Mutating an antibody against a glyoxalase

The starting design is an antibody Fv that sits across a strand of a glyoxalase from Actinomycetes, with its heavy chain also reaching a neighboring helix.

Starting design: VH: QVQLQQSGSEMARPGASVKLPCKASGDTSTNYLMHWVKQRHGHGPEWIGNILPSQGFTNYAEKFKNKVTLTVDRSSRTVYMHLSRLTSEDSAVYYCTRQGKNGAMAYWGQGTSLTVSS VL: DILMTQTPLSLPVSLGDQASISCRSSQNLLRSAGKTFLEWYLQRPGQSPKLLIYKASNRASGVPDRFSGSGSGTDFTLKISRVEAEDLGIYYCFQSFSSPRTFGGGTKLEIK

Target: MTGFHHVEVWITNLEEAVNEWGWLLNRLGFILENSWEEGQSWAIGSAYLTLTTSPNTTATAHDRRRPGVNHLAFKAGSPTSVDSIMSDAPVHGWRPLYHDRYPHAGGQDHYAGWLENTAGFKAEVVAEQVPHTREFLS

Backbone model:
Amino acid sequence: MTGFHHVEVWITNLEEAVNEWGWLLNRLGFILENSWEEGQSWAIGSAYLTLTTSPNTTATAHDRRRPGVNHLAFKAGSPTSVDSIMSDAPVHGWRPLYHDRYPHAGGQDHYAGWLENTAGFKAEVVAEQVPHTREFLS
Amino acid sequence: QVQLQQSGSEMARPGASVKLPCKASGDTSTNYLMHWVKQRHGHGPEWIGNILPSQGFTNYAEKFKNKVTLTVDRSSRTVYMHLSRLTSEDSAVYYCTRQGKNGAMAYWGQGTSLTVSS
Amino acid sequence: DILMTQTPLSLPVSLGDQASISCRSSQNLLRSAGKTFLEWYLQRPGQSPKLLIYKASNRASGVPDRFSGSGSGTDFTLKISRVEAEDLGIYYCFQSFSSPRTFGGGTKLEIK
Repeated sequence: MTGFHHVEVWITNLEEAVNEWGWLLNRLGFILENSWEEGQSWAIGSAYLTLTTSPNTTATAHDRRRPGVNHLAFKAGSPTSVDSIMSDAPVHGWRPLYHDRYPHAGGQDHYAGWLENTAGFKAEVVAEQVPHTREFLS
Repeated sequence: QVQLQQSGSEMARPGASVKLPCKASGDTSTNYLMHWVKQRHGHGPEWIGNILPSQGFTNYAEKFKNKVTLTVDRSSRTVYMHLSRLTSEDSAVYYCTRQGKNGAMAYWGQGTSLTVSS
Repeated sequence: DILMTQTPLSLPVSLGDQASISCRSSQNLLRSAGKTFLEWYLQRPGQSPKLLIYKASNRASGVPDRFSGSGSGTDFTLKISRVEAEDLGIYYCFQSFSSPRTFGGGTKLEIK
């Protein structure tokens, strides 16, 4: 079986990352599997996401505009689940992005919300596309 | 030094609920997982689940999801294990244990002996 | 669920003997950065379990160097170079790799 084994996200402040990322990952159904002094591991199915500080970082701040990973996108279930996460996110350190085009900032067939945390990481929560019954009957 | 204080004995009738405390002292950090372990007399230990006290995130073994709820009172630094709809099968010693920096269950309470009988 | 199988179930020894206990997991316990989520615990009669080894081979604080853990993947071993009276009890391997976390069935180290 192929697919992602894991994603490792380097952060600079574990307590802040746990407050913000931990909330989001928990709402998305990730399970906190491991927690240690430098980081945490959050599982979903056979894959996992690791949040960790690292002595090997070369910068003090994340910059998603540099070549590399711009954001992570997560399946969030139904459109209602996306709406709920987006409504609750601000009190957990996640600022909505592209709100004037919500929920179709990524296109008419894409039901999603985008979030930025206090460290500048961008996350996208995406509804699973379920064809509308009327659209299928054509 | 981390110490975990548990009640020594608890008694309950079938069908009742009980709330078992685990109070942490010494190192008061809330960023370490607190686990619960069941051990019936003459049997090996069995992992129930855990909680991250700083955020309240929980994880349960499937067989305990409808029996156990873990909660935290941050002001008293106490984690509670709530057991519901008690039966004689719930009679056991229940340990709370906190992970250390290495991630393993480094600090253990003395255990609470729960007896469920009519 | 990850099955943890220990052998032997009972290990009679004389004080001063070397002892060796095996544990096999039904799945590989290795995660990123070479971390293997396998632990060993000792439960002496009437006491709470005590952590001996974490991440397959690291001794916990205060654990004598006569205890050593080894192995990787699915096969793990705990060795005691010279058994002392305080070492008697039941040894459990434990995986902290995934939920539900699970113990092995135990190995009772006892006097011949």

All structures and changes in binding here are predicted, not measured. Binder residues carry H: (heavy) or L: (light), target residues have no prefix, and numbering is sequential along each chain.

CDR-L3 and H:Q99 hydrogen-bond to the strand at E33, N34 and S35. In CDR-H2, H:L52 rests on L32, while H:F57 lies against W42 and the helix residues G22, W23 and N26. CDR-L1 reaches H6 and Y48. Each mutant is made from the best design so far, the incumbent, and compared with it.

Q: I need a binder at least as good as the incumbent. Does H:L33->R with H:L52->I clear that bar?

A: Yes, it is predicted to match it. In CDR-H1, the arginine trades packing on S35 for hydrogen bonds to the backbone of L32 and E33. The isoleucine loses L32, and H:F57 loses G22 and W42. Gains and losses may cancel, and the incumbent stays.

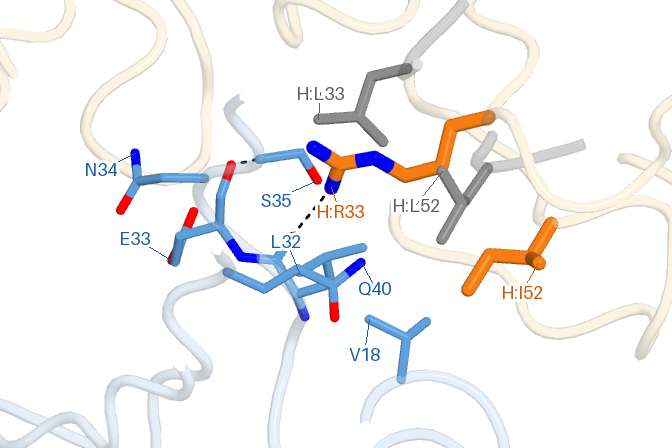
H:L33->R and H:L52->I near L32, E33 and S35, with old side chains gray, new ones orange and target residues blue. In every panel, a dashed line is a polar contact in that particular model; some don't hold up in repeat predictions, and the text doesn't count them.

Q: What happens to affinity when H:F57->H and L:R101->F are introduced?

A: Predicted affinity holds steady, so neither is kept. Histidine's smaller ring retains N26 and W42 but not G22 or W23. In CDR-L3, phenylalanine lies against E33 in place of arginine's hydrogen bond to that residue's backbone.

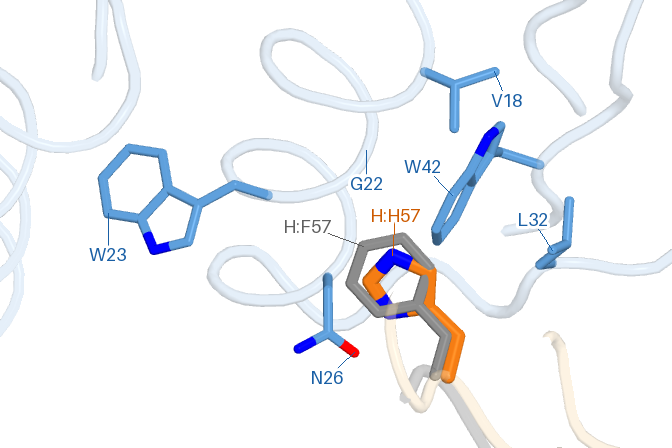
H:F57->H beside G22, W23, N26 and W42.

Q: Does H:L52->M with H:Q99->Y improve complementarity?

A: No, modelled binding is about the same, and the incumbent stands. Methionine only grazes L32, and the CDR-H3 tyrosine gives up glutamine's hydrogen bond to the S35 backbone. New contacts elsewhere, including a salt bridge from L:R101 to E33, may compensate.

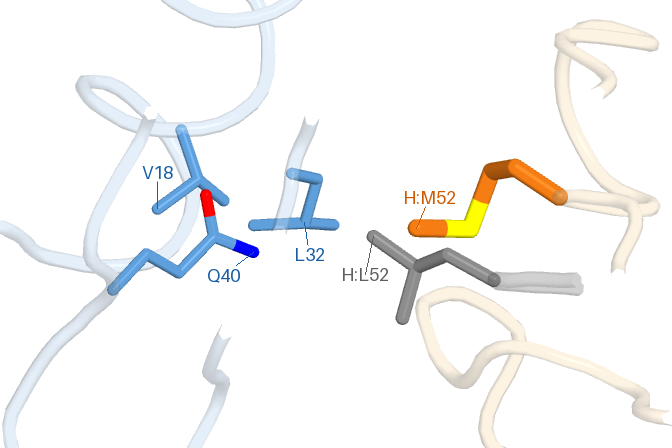
H:L52->M near V18, L32 and Q40.

Q: Where does L:S32->I with L:F97->L belong: stronger binder, weaker binder or no change?

A: No change is predicted, and both are set aside. The CDR-L1 isoleucine still meets H6, but its backbone no longer bonds to Y48. In CDR-L3, leucine only skims the strand, as phenylalanine does.

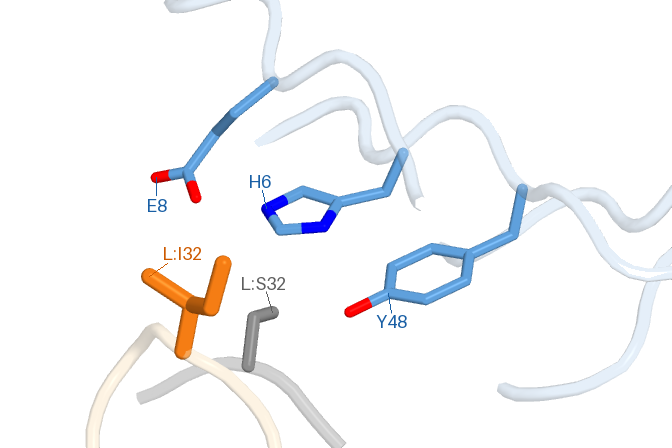
L:S32->I near H6, E8 and Y48.

Q: Does H:F57->H with L:S99->A leave affinity intact?

A: Yes, computed affinity is intact, and the incumbent remains. Histidine again holds N26 and W42, this time adding L32. L:S99 bonds to E33 through its own backbone, which probably explains why alanine can stand in.

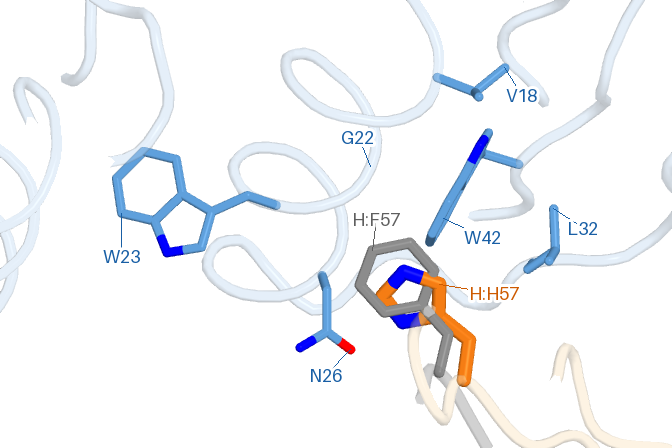
H:F57->H with N26, L32 and W42.

Q: Can I order H:N31->L with L:K35->N without worrying about losing binding?

A: Going by the prediction, yes: binding should improve, and this mutant becomes the incumbent. Where the CDR-H1 asparagine merely brushes S35, leucine settles against E15 and V18 on the helix and bonds to S35 through its backbone. L:35 has no lasting contact before or after. Added nonpolar packing is the likelier cause, although neither mutation is tested alone.

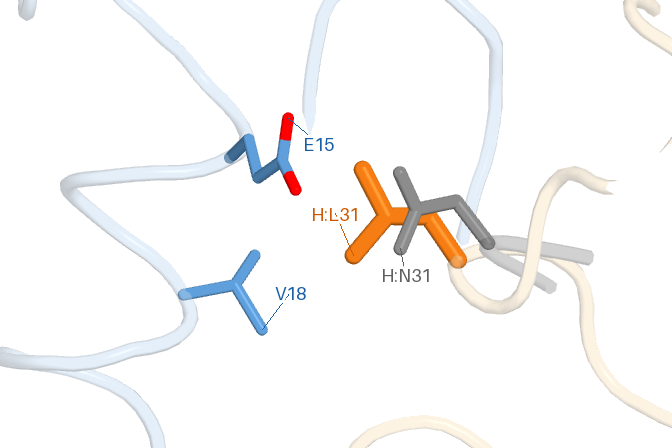
H:N31->L beside E15 and V18.

Q: Is H:L52->Q with L:R101->N at least as good as the incumbent?

A: Yes, it is predicted to tie, and is not adopted. Glutamine covers L32 as leucine does, while asparagine drops the bond to the E33 backbone. H:N59 gains a bond to the L32 backbone, but H:Q55 loses its bond to N19.

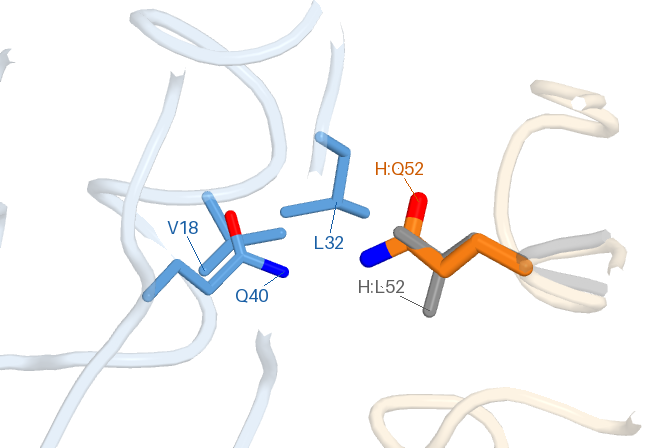
H:L52->Q near V18, L32 and Q40.

Q: How does affinity respond to H:G103->S with L:F37->Y?

A: It is expected to hold steady, leaving the incumbent in place. The CDR-H3 serine, like glycine, hardly meets the target, and the CDR-L1 tyrosine loosens phenylalanine's contact with N34. Additions elsewhere, including a salt bridge from L:R31 to E33, bring no net gain.

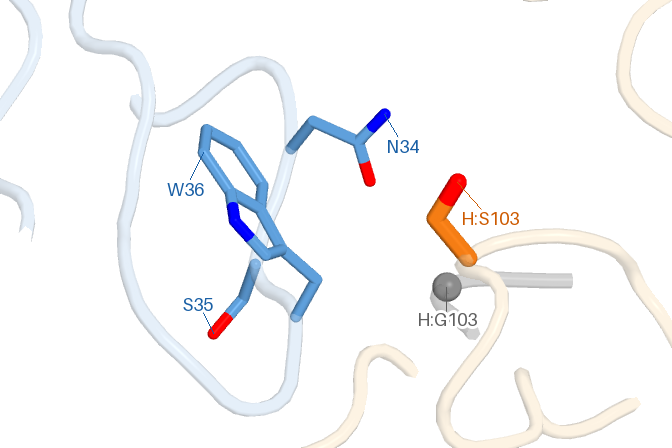
H:G103->S near N34, S35 and W36.

Q: Do H:S29->N and L:F97->H improve the fit to the target?

A: Yes, predicted binding improves, and both carry forward. Yet H:29 in CDR-H1 makes no stable contact either way, and L:97 still only brushes E33 and N34. Elsewhere, L:S32 gains packing against Y48 and L:R31 forms the salt bridge to E33. That bridge also appears in the preceding tie, so the contacts do not fully explain the gain.

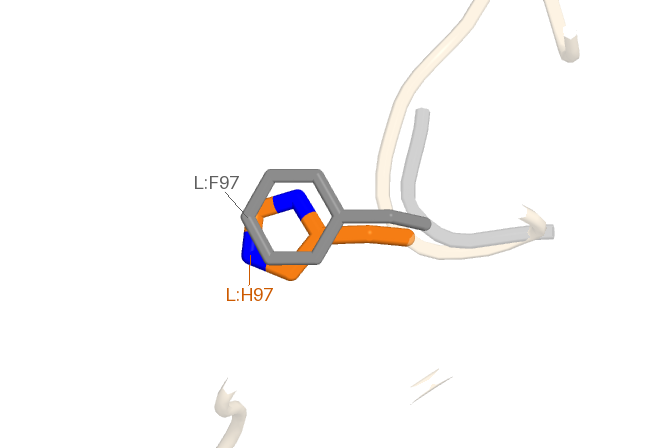
L:F97->H, with no target residue close enough to draw.

Q: Is H:L52->R with H:F57->L a stronger binder, a weaker one or no different?

A: It is predicted to be far weaker and is discarded. Arginine still lies on L32, but leucine keeps only N26, giving up G22, W23 and W42. H:L31 also loses V18 and its bond to S35, and H:Q55 loses N19. A flat ring may fit this patch better than a branched chain, though the new charge could share the blame.

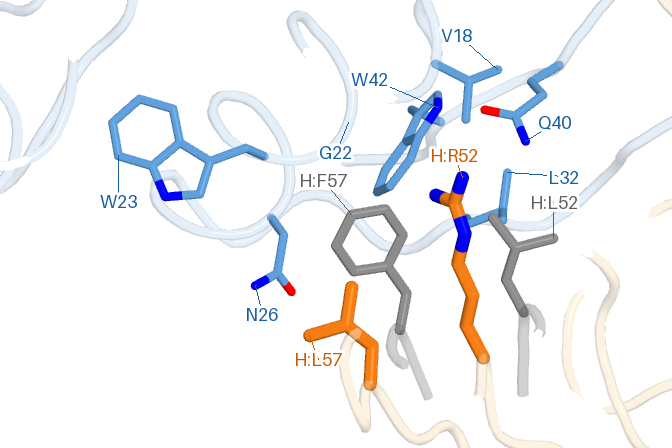
H:F57->L and H:L52->R among G22, W23, N26, L32 and W42.

Q: Does affinity stay intact with H:Y32->L and H:L52->T?

A: No, computed affinity drops, so neither is kept. The CDR-H1 leucine meets W36 more closely than tyrosine does, and threonine retains L32. However, H:F57 loses W23, H:Q99 loses packing against S35, and L:S32 loses its bond to Y48. These scattered losses may outweigh the local gain.

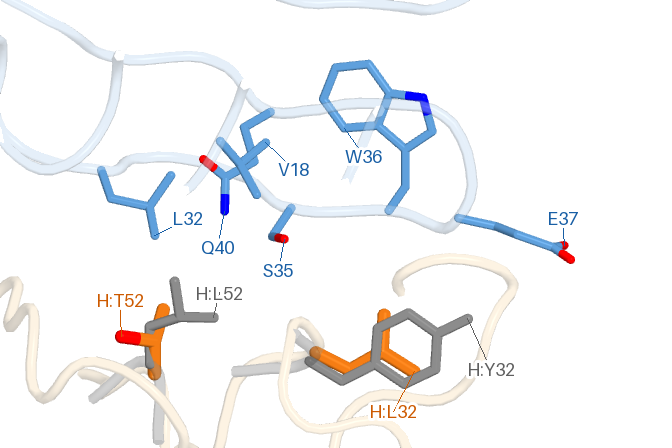
H:L52->T and H:Y32->L near L32, S35, W36 and E37.

Q: Could I order H:F57->I with L:R31->L and expect to keep binding?

A: No, binding is predicted to drop, and the incumbent stays. Isoleucine keeps N26 and W42 but loses G22 and W23. The CDR-L1 leucine touches N34 and Y48 but cannot form arginine's salt bridge to E33. Histidine at H:57 sheds the same contacts without penalty, which suggests that the missing ring or the missing charge matters here.

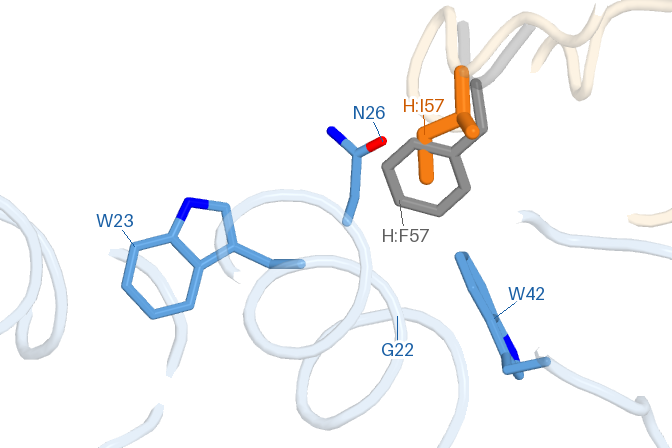
H:F57->I beside G22, W23, N26 and W42.

Q: Does H:G100->D with L:R101->N measure up to the incumbent?

A: Yes, it is predicted to surpass it, and takes its place. H:100 in CDR-H3 has no persistent contact before or after, and asparagine again gives up the bond to E33. Around them, L:R31 and the L:H97 backbone gain hydrogen bonds to N34, and L:S99 settles against E33. The benefit may come from loop rearrangement. Since L:R101->N also features in an earlier tie, neither mutation can take sole credit.

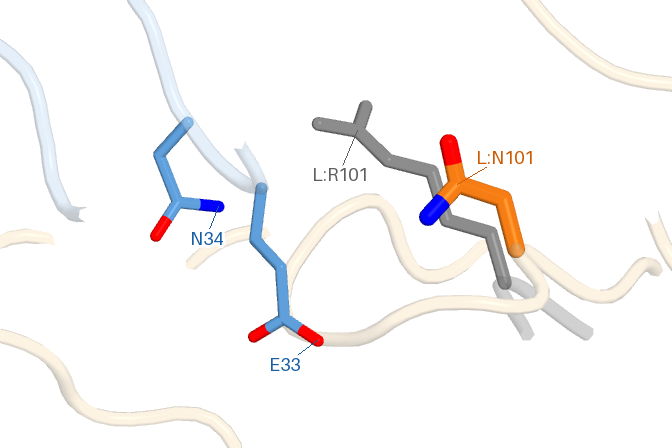
L:R101->N near E33 and N34.

Q: What do L:R31->Y and L:S98->A do to affinity?

A: Predicted affinity falls, and both are dropped. Tyrosine keeps Y48 and bonds to S41, but forfeits the E33 salt bridge and the N34 hydrogen bond. L:H97 loses its bond to N34 too. L:98 only grazes E33 either way, so losing arginine is the more plausible cause.

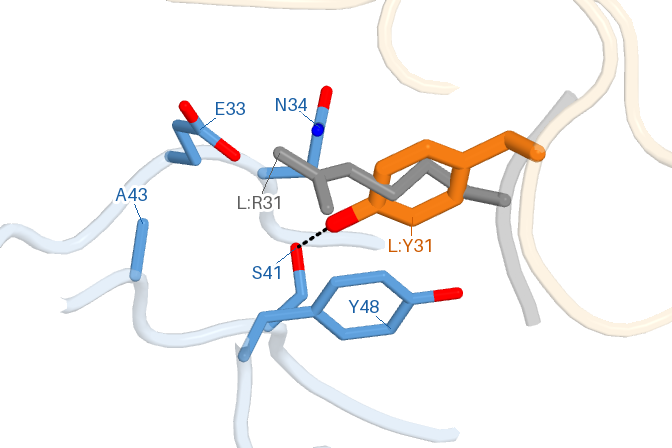
L:R31->Y among E33, N34, S41 and Y48.

The best design combines H:S29->N, H:N31->L, H:G100->D, L:K35->N, L:F97->H and L:R101->N. It is predicted to bind far better than the start, with a confidently modelled interface.

Final design: VH: QVQLQQSGSEMARPGASVKLPCKASGDTNTLYLMHWVKQRHGHGPEWIGNILPSQGFTNYAEKFKNKVTLTVDRSSRTVYMHLSRLTSEDSAVYYCTRQDKNGAMAYWGQGTSLTVSS VL: DILMTQTPLSLPVSLGDQASISCRSSQNLLRSAGNTFLEWYLQRPGQSPKLLIYKASNRASGVPDRFSGSGSGTDFTLKISRVEAEDLGIYYCFQSHSSPNTFGGGTKLEIK

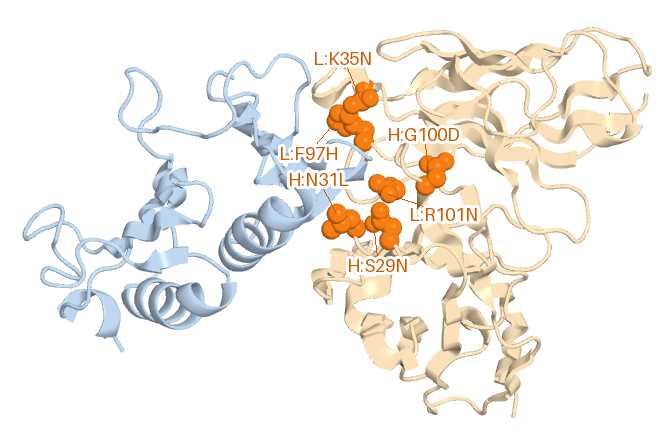
The final complex, with the target pale blue, the binder pale orange and side chains that differ from the start as orange spheres.

The predictions favor a binder that grips both helix and strand. On the helix side, they favor leucine at H:31 against E15 and V18, and a ring at H:57, phenylalanine or histidine, against N26 and nearby W42. Along the strand, they favor arginine at L:31 to engage E33 and N34, supported by hydrogen bonds from the CDR-L3 backbone and H:Q99. Mutations with little direct contact deserve attention too, since they appear in every improvement.

The predictions argue against branched aliphatic residues at H:57 and uncharged replacements at L:31, and show no gain from replacing H:L52. Because every mutant pairs two mutations, these preferences at single positions remain inferences.